The target was the PAZ domain of the Argonaute protein hrde-1 from Caenorhabditis elegans.

Target sequence: DAAELEHAFGERGNTKRCIEEALKGLDVECTHLKGNLIRVSSIAENNAENTSFMMKDDKGEREVTVAEYFLLQYNIKLKYPRLPLVVSKRFKHESFFPMELLRIAP

Starting minibinder sequence: SEAAENRPEPLPGESPAAFRMRRHRRRVRATRRIAAVVRRLRIRAMREGDPAAAERNKNYFIGLLFLSRPPNQ

Here is the predicted structure of the unmutated complex.
């Protein structure tokens, strides 16, 4: 495992994979949702400014970025929207989380 | 075993105390792995000449610091 981290880190472009291996399967807590743990599956290539999904509301569906979603849903203006997103997969469902709102659970 | 150590839910027959200790070990190991990655990112950043790659590494660094911060920060 240490040798794998050394190899991955010694090559340009492998930093993401190295981080993913360090975090894979780890539970982290959401600071915006007390008691909510998510399991890290991977690190996204994109961030909260350039990742969008379809959100349903009373008026129908609209496309929002992850950054817009957190402002609308939680009244949280992300301070670091360009950090890569953490991906959590559950039951064929992918969720994206801004890293500034996550913390390794104590 | 490593597989059992990494399982997020209690193992069959595992006491609450044993579960908490195993979870603590997982957290400590993850924190150590993150610290190693952060150290290497700092070294790489000192040598990085490509602005896009430097920005990407900076963002990884900042994100990892958030994950590893102590409670209430």
């Amino acid at each position: 495992d240490a040798a794998e981290l050394e190899h991955a880190f010694g090559e340009r472009g492998n930093t993401k994979r190295c981080i993913e291996e360090a975090l894979k399967g780890l539970d982290v807590e959401c600071t915006h949702l007390k008691g909510n743990l998510i399991r890290v599956s991977s690190i996204a290539e994109n961030n909260a400014e350039n990742t969008s999904f379809m959100m349903k509301d009373d008026k129908g569906e609209r496309e929002v970025t992850v950054a817009e979603y957190f402002l609308l849903q939680y009244n949280i203006k992300l301070k670091y929207p360009r950090l890569p997103l953490v991906v959590s997969k559950r039951f064929k469902h992918e969720s994206f989380f801004p890293m500034e709102l996550l913390r390794i659970a104590p | 075993s490593e597989a059992a150590e990494n399982r997020p839910e209690p193992l069959p027959g595992e006491s609450p105390a044993a579960f908490r200790m195993r979870r603590h070990r997982r957290r400590v190991r993850a924190t150590r792995r993150i610290a190693a990655v952060v150290r290497r990112l700092r070294i790489r950043a000192m040598r990085e000449g490509d602005p896009a790659a430097a920005e990407r590494n900076k963002n990884y660094f900042i994100g990892l610091l958030f994950l590893s911060r102590p409670p209430n920060q």

All structures, and all judgments of whether binding rose, fell or held, were computed rather than measured.

## Design 1: R27T

R27T merited a look, because it improved predicted binding. In helix 2 of the binder, R27 had rested against target I104 and P106, whereas the shorter threonine only grazed target A105. Meanwhile, binder R23 gained a salt bridge to target D27, and binder R26 a hydrogen bond to the target's A105 backbone. The smaller side chain may have let these neighbours settle closer. This design became the parent.

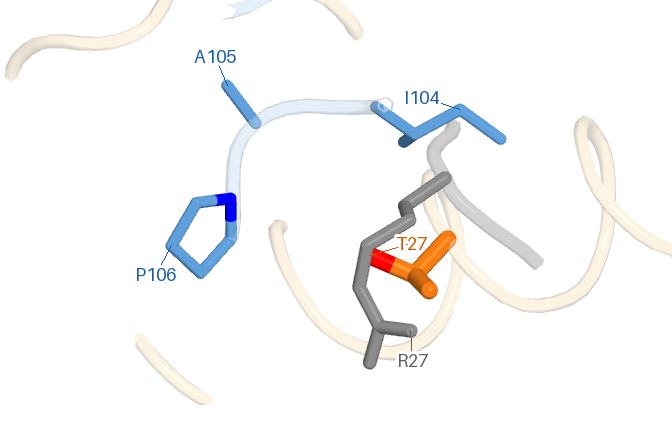
R27T, with the old side chain in gray, the new one in orange, and target I104, A105 and P106 in blue. Throughout, dashed lines are the polar contacts of just the one model drawn; only those that persist from model to model count as bonds in the text.

## Design 2: K58R

Predicted engagement of the target by the K58R variant intensified slightly. Neither side chain at this helix 3 position kept a steady contact with the target, so contacts did not explain the gain. K58R joined R27T in the parent.

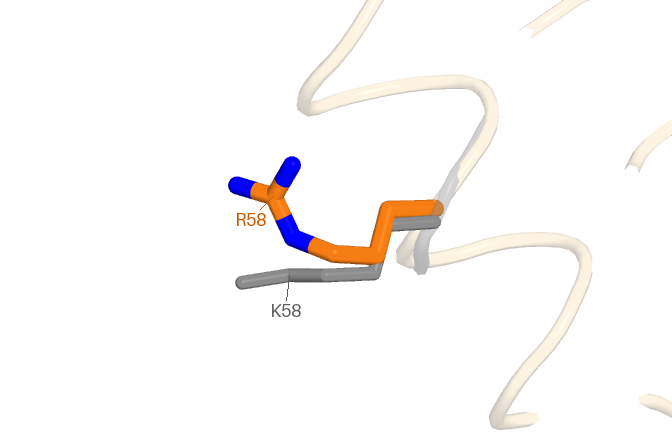
K58R, with no target residue near enough to draw.

## Design 3: R56E

When the binder took on R56E, the result was a predicted loss of binding. Position 56, in helix 3, had no lasting target contact before or after, although binder R69 lost a hydrogen bond to the target's E100 backbone. The charge reversal may have acted at a distance. It was not kept.

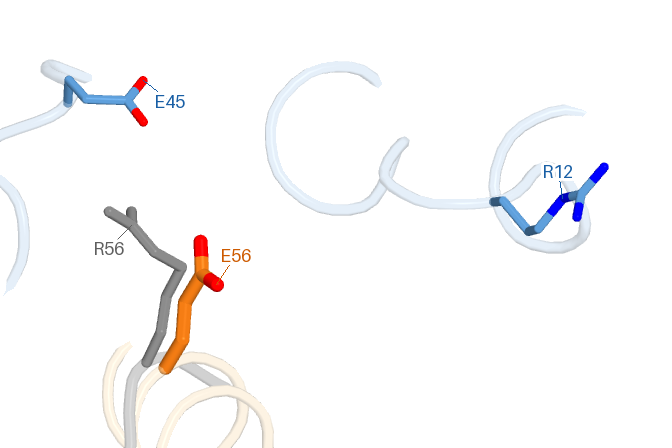
R56E, shown with target R12 and E45.

## Design 4: E48A

Incorporating E48A reduced modelled affinity, and the parent stayed. This helix 2 glutamate had formed a salt bridge with target R12 in the starting design, but in the parent it had no steady partner, and neither did alanine. Direct contacts left the loss unexplained.

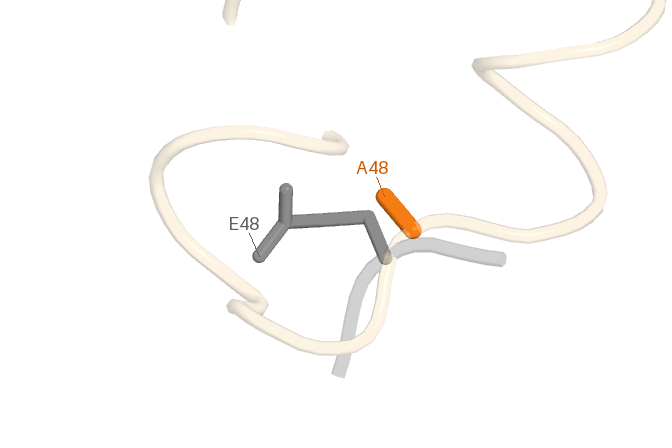
E48A, with no target residue within drawing range.

## Design 5: R33V and P70Y

The pair R33V and P70Y was of interest because it impaired predicted binding. In helix 2, valine preserved the arginine's packing against target L5 and A22 but could not keep its salt bridge to target D1. Near the binder's C-terminus, P70 had only brushed target R103, while tyrosine hydrogen-bonded to target E29 and lay along target R103 to P106. Neither replacement could be blamed alone, and both were dropped.

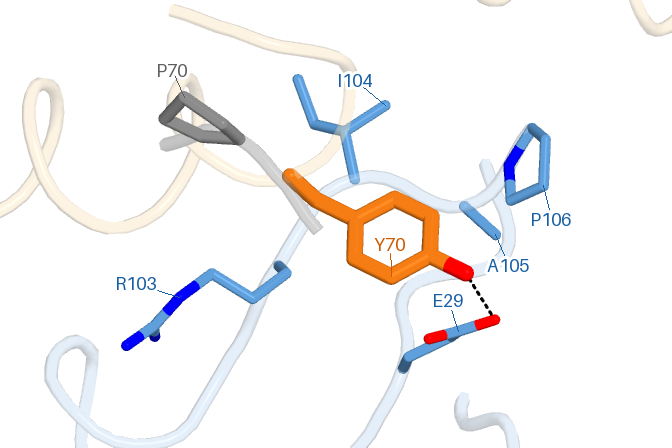
P70Y, shown with target E29, R103, I104, A105 and P106.

## Design 6: S68L

Modelled engagement by the S68L variant waned slightly. At the end of helix 3, serine and leucine alike merely skimmed target I104, so the added hydrophobic bulk apparently found nothing to fill. The parent kept its serine.

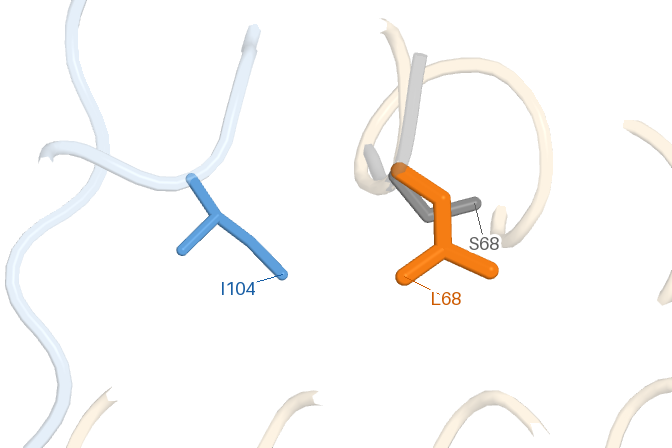
S68L, shown with target I104.

## Design 7: R44Y

Giving the binder R44Y led to weaker computed binding. From helix 2, R44 had packed against target F9 and hydrogen-bonded to target T15 and the target's E11 backbone. Tyrosine still met F9, but its hydrogen bonds went to the backbone of target L5 and E6, against which it also packed. The rigid ring seemed a poor substitute for a flexible side chain with several hydrogen-bond donors. R44 was retained.

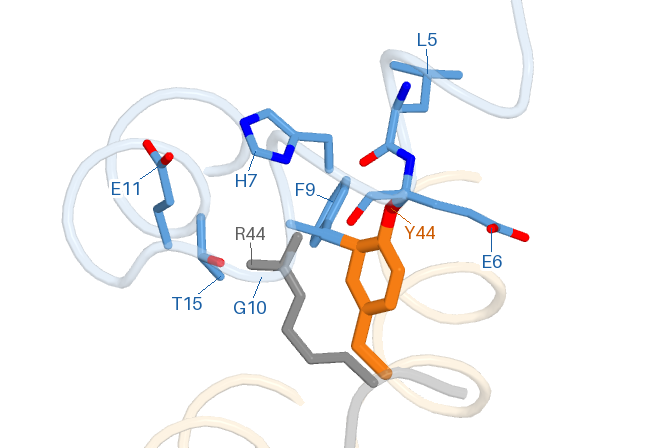
R44Y, shown with target L5, E6, H7, F9, G10, E11 and T15.

## Design 8: H24G

Introducing H24G lowered expected affinity and was not carried forward. Neither residue touched the target consistently. Glycine makes a backbone more flexible, so it may have loosened helix 2, though the contacts could not establish this.

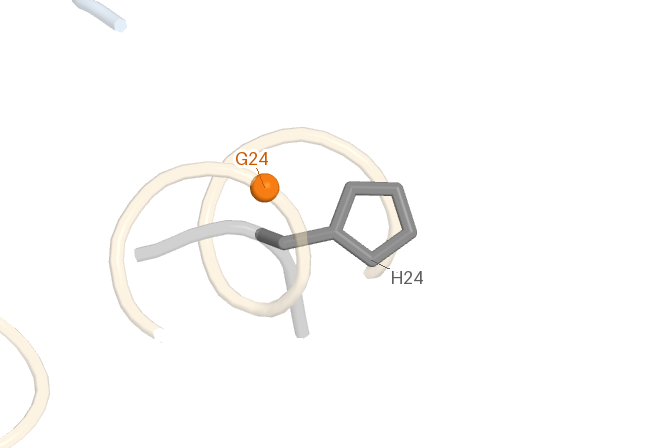
H24G, with no target residue close enough to appear.

## Design 9: N59L

N59L deserved attention, because it left predicted binding about the same. In helix 3, asparagine had leaned on target L83, and leucine reached target R82 as well. Binder F66, however, lost its own contact with target L83, perhaps cancelling any benefit. The parent was unchanged.

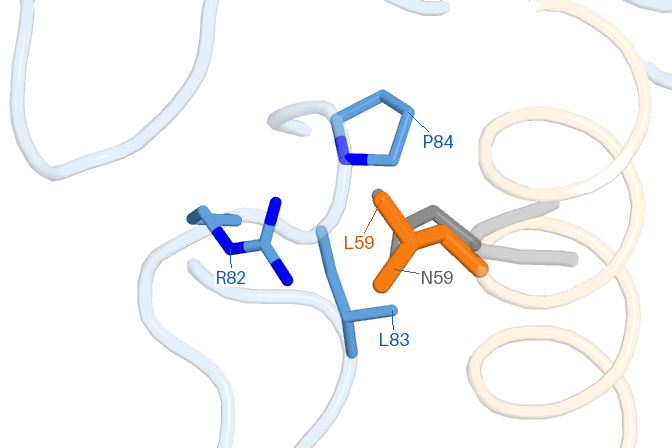
N59L, shown with target R82, L83 and P84.

## Design 10: R23D

Computed engagement by the R23D variant fell sharply. In helix 2, R23 had lain against target P106 and hydrogen-bonded to its backbone, whereas aspartate scarcely reached it. Binder R26 also lost its contacts with target L26, D27 and A105. A short, negative side chain cannot donate a hydrogen bond to a backbone oxygen, which plausibly unsettled this patch. The parent kept R23.

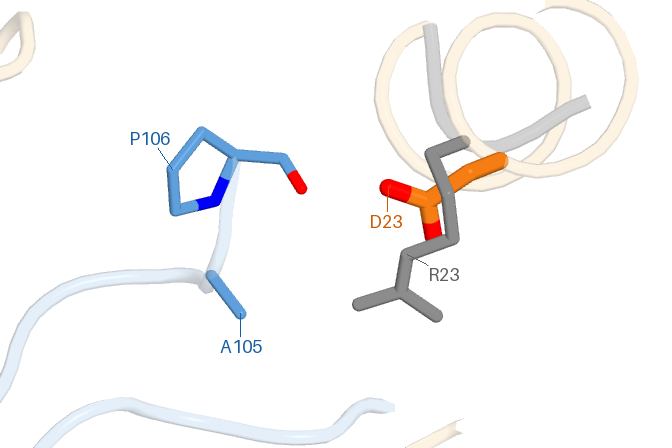
R23D, shown with target A105 and P106.

## Design 11: N59D and L67W

When the binder took on N59D and L67W, both in helix 3, the result was a large predicted loss of binding. Aspartate stayed against target L83, putting a charge beside a hydrophobic side chain. Binder L67 had nestled among target L23, M99 and L102, with a backbone-to-backbone hydrogen bond to target I104. Tryptophan kept all of these, added target L26, V28, V40 and V86, and hydrogen-bonded to the target's M99 backbone. Crowding by the ring, burial of the charge, or both could have been responsible. Neither replacement was kept.

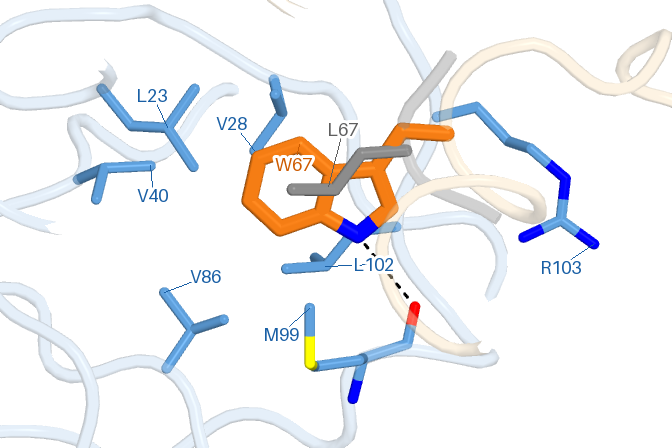
L67W, shown with target L23, V28, V40, V86, M99, L102 and R103.

## Design 12: N6L

Incorporating N6L reduced predicted affinity, so the parent stood. In helix 1, N6 had made only glancing contact with target K24, G25, L26 and D27. Leucine was similarly peripheral, with target R39 in place of D27. Such faint contacts offered no clear explanation.

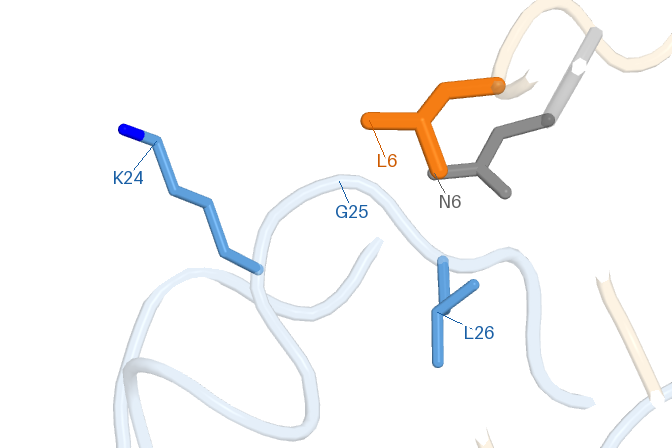
N6L, shown with target K24, G25 and L26.

## Design 13: E55Q and G63E

E55Q with G63E was worth examining, because it severely impaired modelled binding. In the parent's helix 3, E55 had lightly touched target R82, and G63 had just reached target L83 and M99. The variant could not be placed reliably on the target, so its contacts were unknown. A glutamate may have fitted poorly where glycine faced hydrophobic residues, but neither replacement was tested alone. Both were discarded.

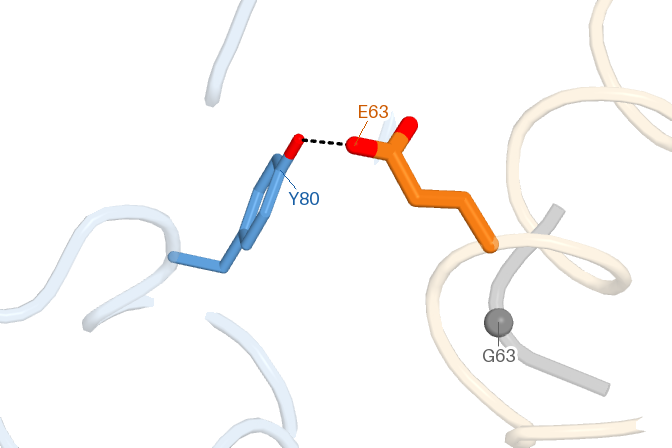
G63E, shown with target Y80 and the old binder laid onto the new pose.

## Design 14: R44S

Predicted engagement by the R44S variant weakened. Serine lost the arginine's contacts with target F9, E11 and T15 and made no stable ones of its own. Together with R44Y, this suggested that the position benefited from arginine's particular reach and hydrogen bonding. R44 again stayed.

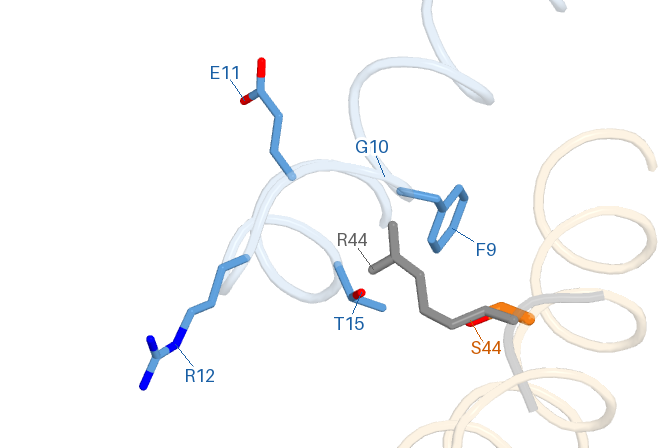
R44S, shown with target F9, G10, E11, R12 and T15.

## Design 15: N6E

Giving the binder N6E brought a loss of computed binding, and it was set aside. Glutamate had no steady contact where asparagine had brushed target K24 to D27. Since leucine had also fared worse, a small, neutral, polar side chain may have suited this spot, though the evidence was thin.

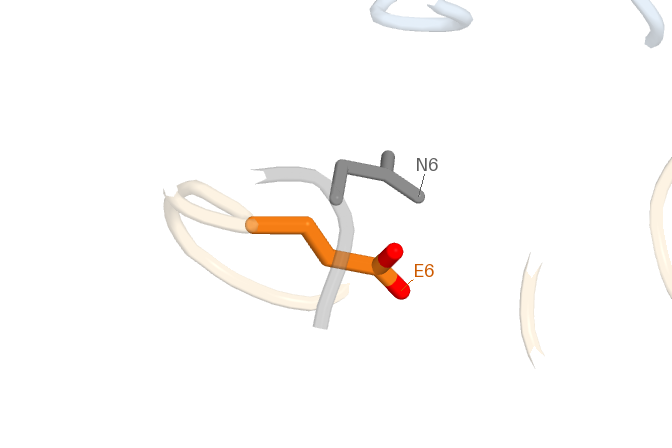
N6E, with the old binder laid onto the new pose and no target residue near enough to draw.

## Design 16: T27R and N57Y

Incorporating T27R and N57Y boosted predicted affinity. In helix 3, tyrosine packed against target T15, which asparagine had hardly reached. In helix 2, T27 had skimmed target I104 to P106, but the restored arginine lay against target L26.

The binder also shifted on the target. Its H24 now met target I104 and P106, and its T31 met target I104, while its R23 lost the hydrogen bond to target P106. Because removing R27 had helped earlier, its value may have depended on its surroundings, or the tyrosine may have outweighed it. No design separated the two replacements, and both entered the parent.

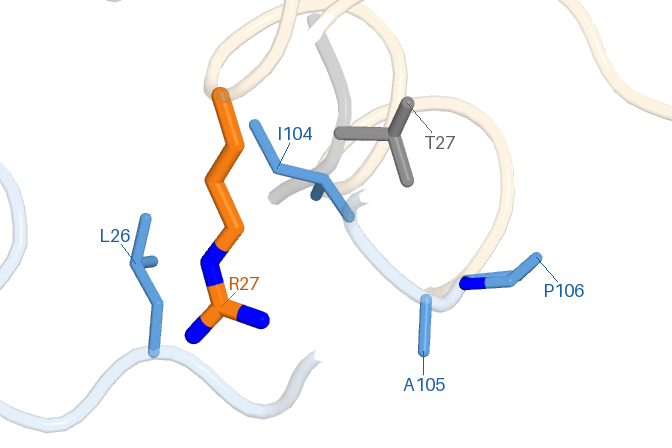
T27R, shown with target L26, I104, A105 and P106.

## Design 17: F61Y

F61Y merited a look, because it scarcely moved predicted binding. Neither ring at this helix 3 position held a steady target contact, so the added hydroxyl apparently had little to do. Binder L64 lost its packing against target L23 at no evident cost. The parent kept F61.

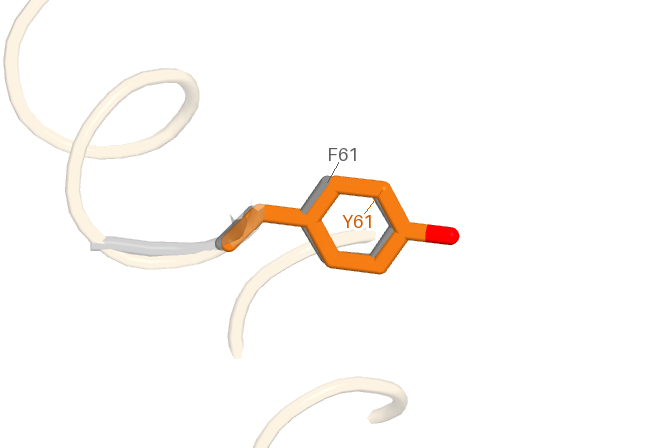
F61Y, with no target residue close enough to show.

## What the target wanted

Design 16 was the best overall, with a confidently modelled interface and far better predicted binding than the start. Since position 27 had returned to arginine, it differed from the start only by N57Y and K58R.

Final sequence: SEAAENRPEPLPGESPAAFRMRRHRRRVRATRRIAAVVRRLRIRAMREGDPAAAERYRNYFIGLLFLSRPPNQ

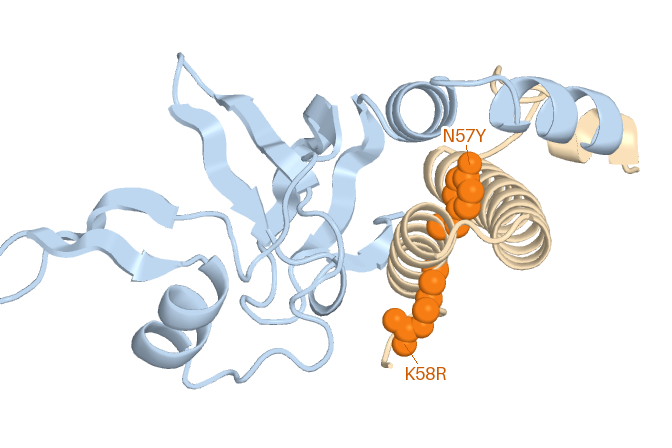
The final complex, with the target in pale blue, the binder in pale orange and the side chains that differ from the start as orange spheres.

The predictions favored a largely hydrophobic face spread over two binder helices. On helix 2, aliphatic I34, V37, V38 and L41 gathered around target F9, while H24, R27 and T31 covered target L26, I104 and P106. On helix 3, aromatic Y57 and Y60 met target T15, with Y60 extending to target K16, I19 and P84. Binder I62 and F66 covered target Y80 and L83, and binder L67 sat among target L23, M99, L102 and I104. Polar links completed the interface: salt bridges from binder R40 to target E6 and from binder E55 to target R82, and hydrogen bonds from binder L67 and R69 to the target's backbone. Most of these positions were never varied, so their preferences were inferred from structure alone.

The predictions also favored keeping the binder's arginines at 23, 44 and 56, along with N6, H24 and E48, although all were tested before the binder shifted. Leucine at 59 and tyrosine at 61 were tolerated without benefit. The predictions argued against acidic residues at 23 and 56, glycine at 24, and the combinations that brought negative charge or extra bulk to the hydrophobic surface around target L83 and M99.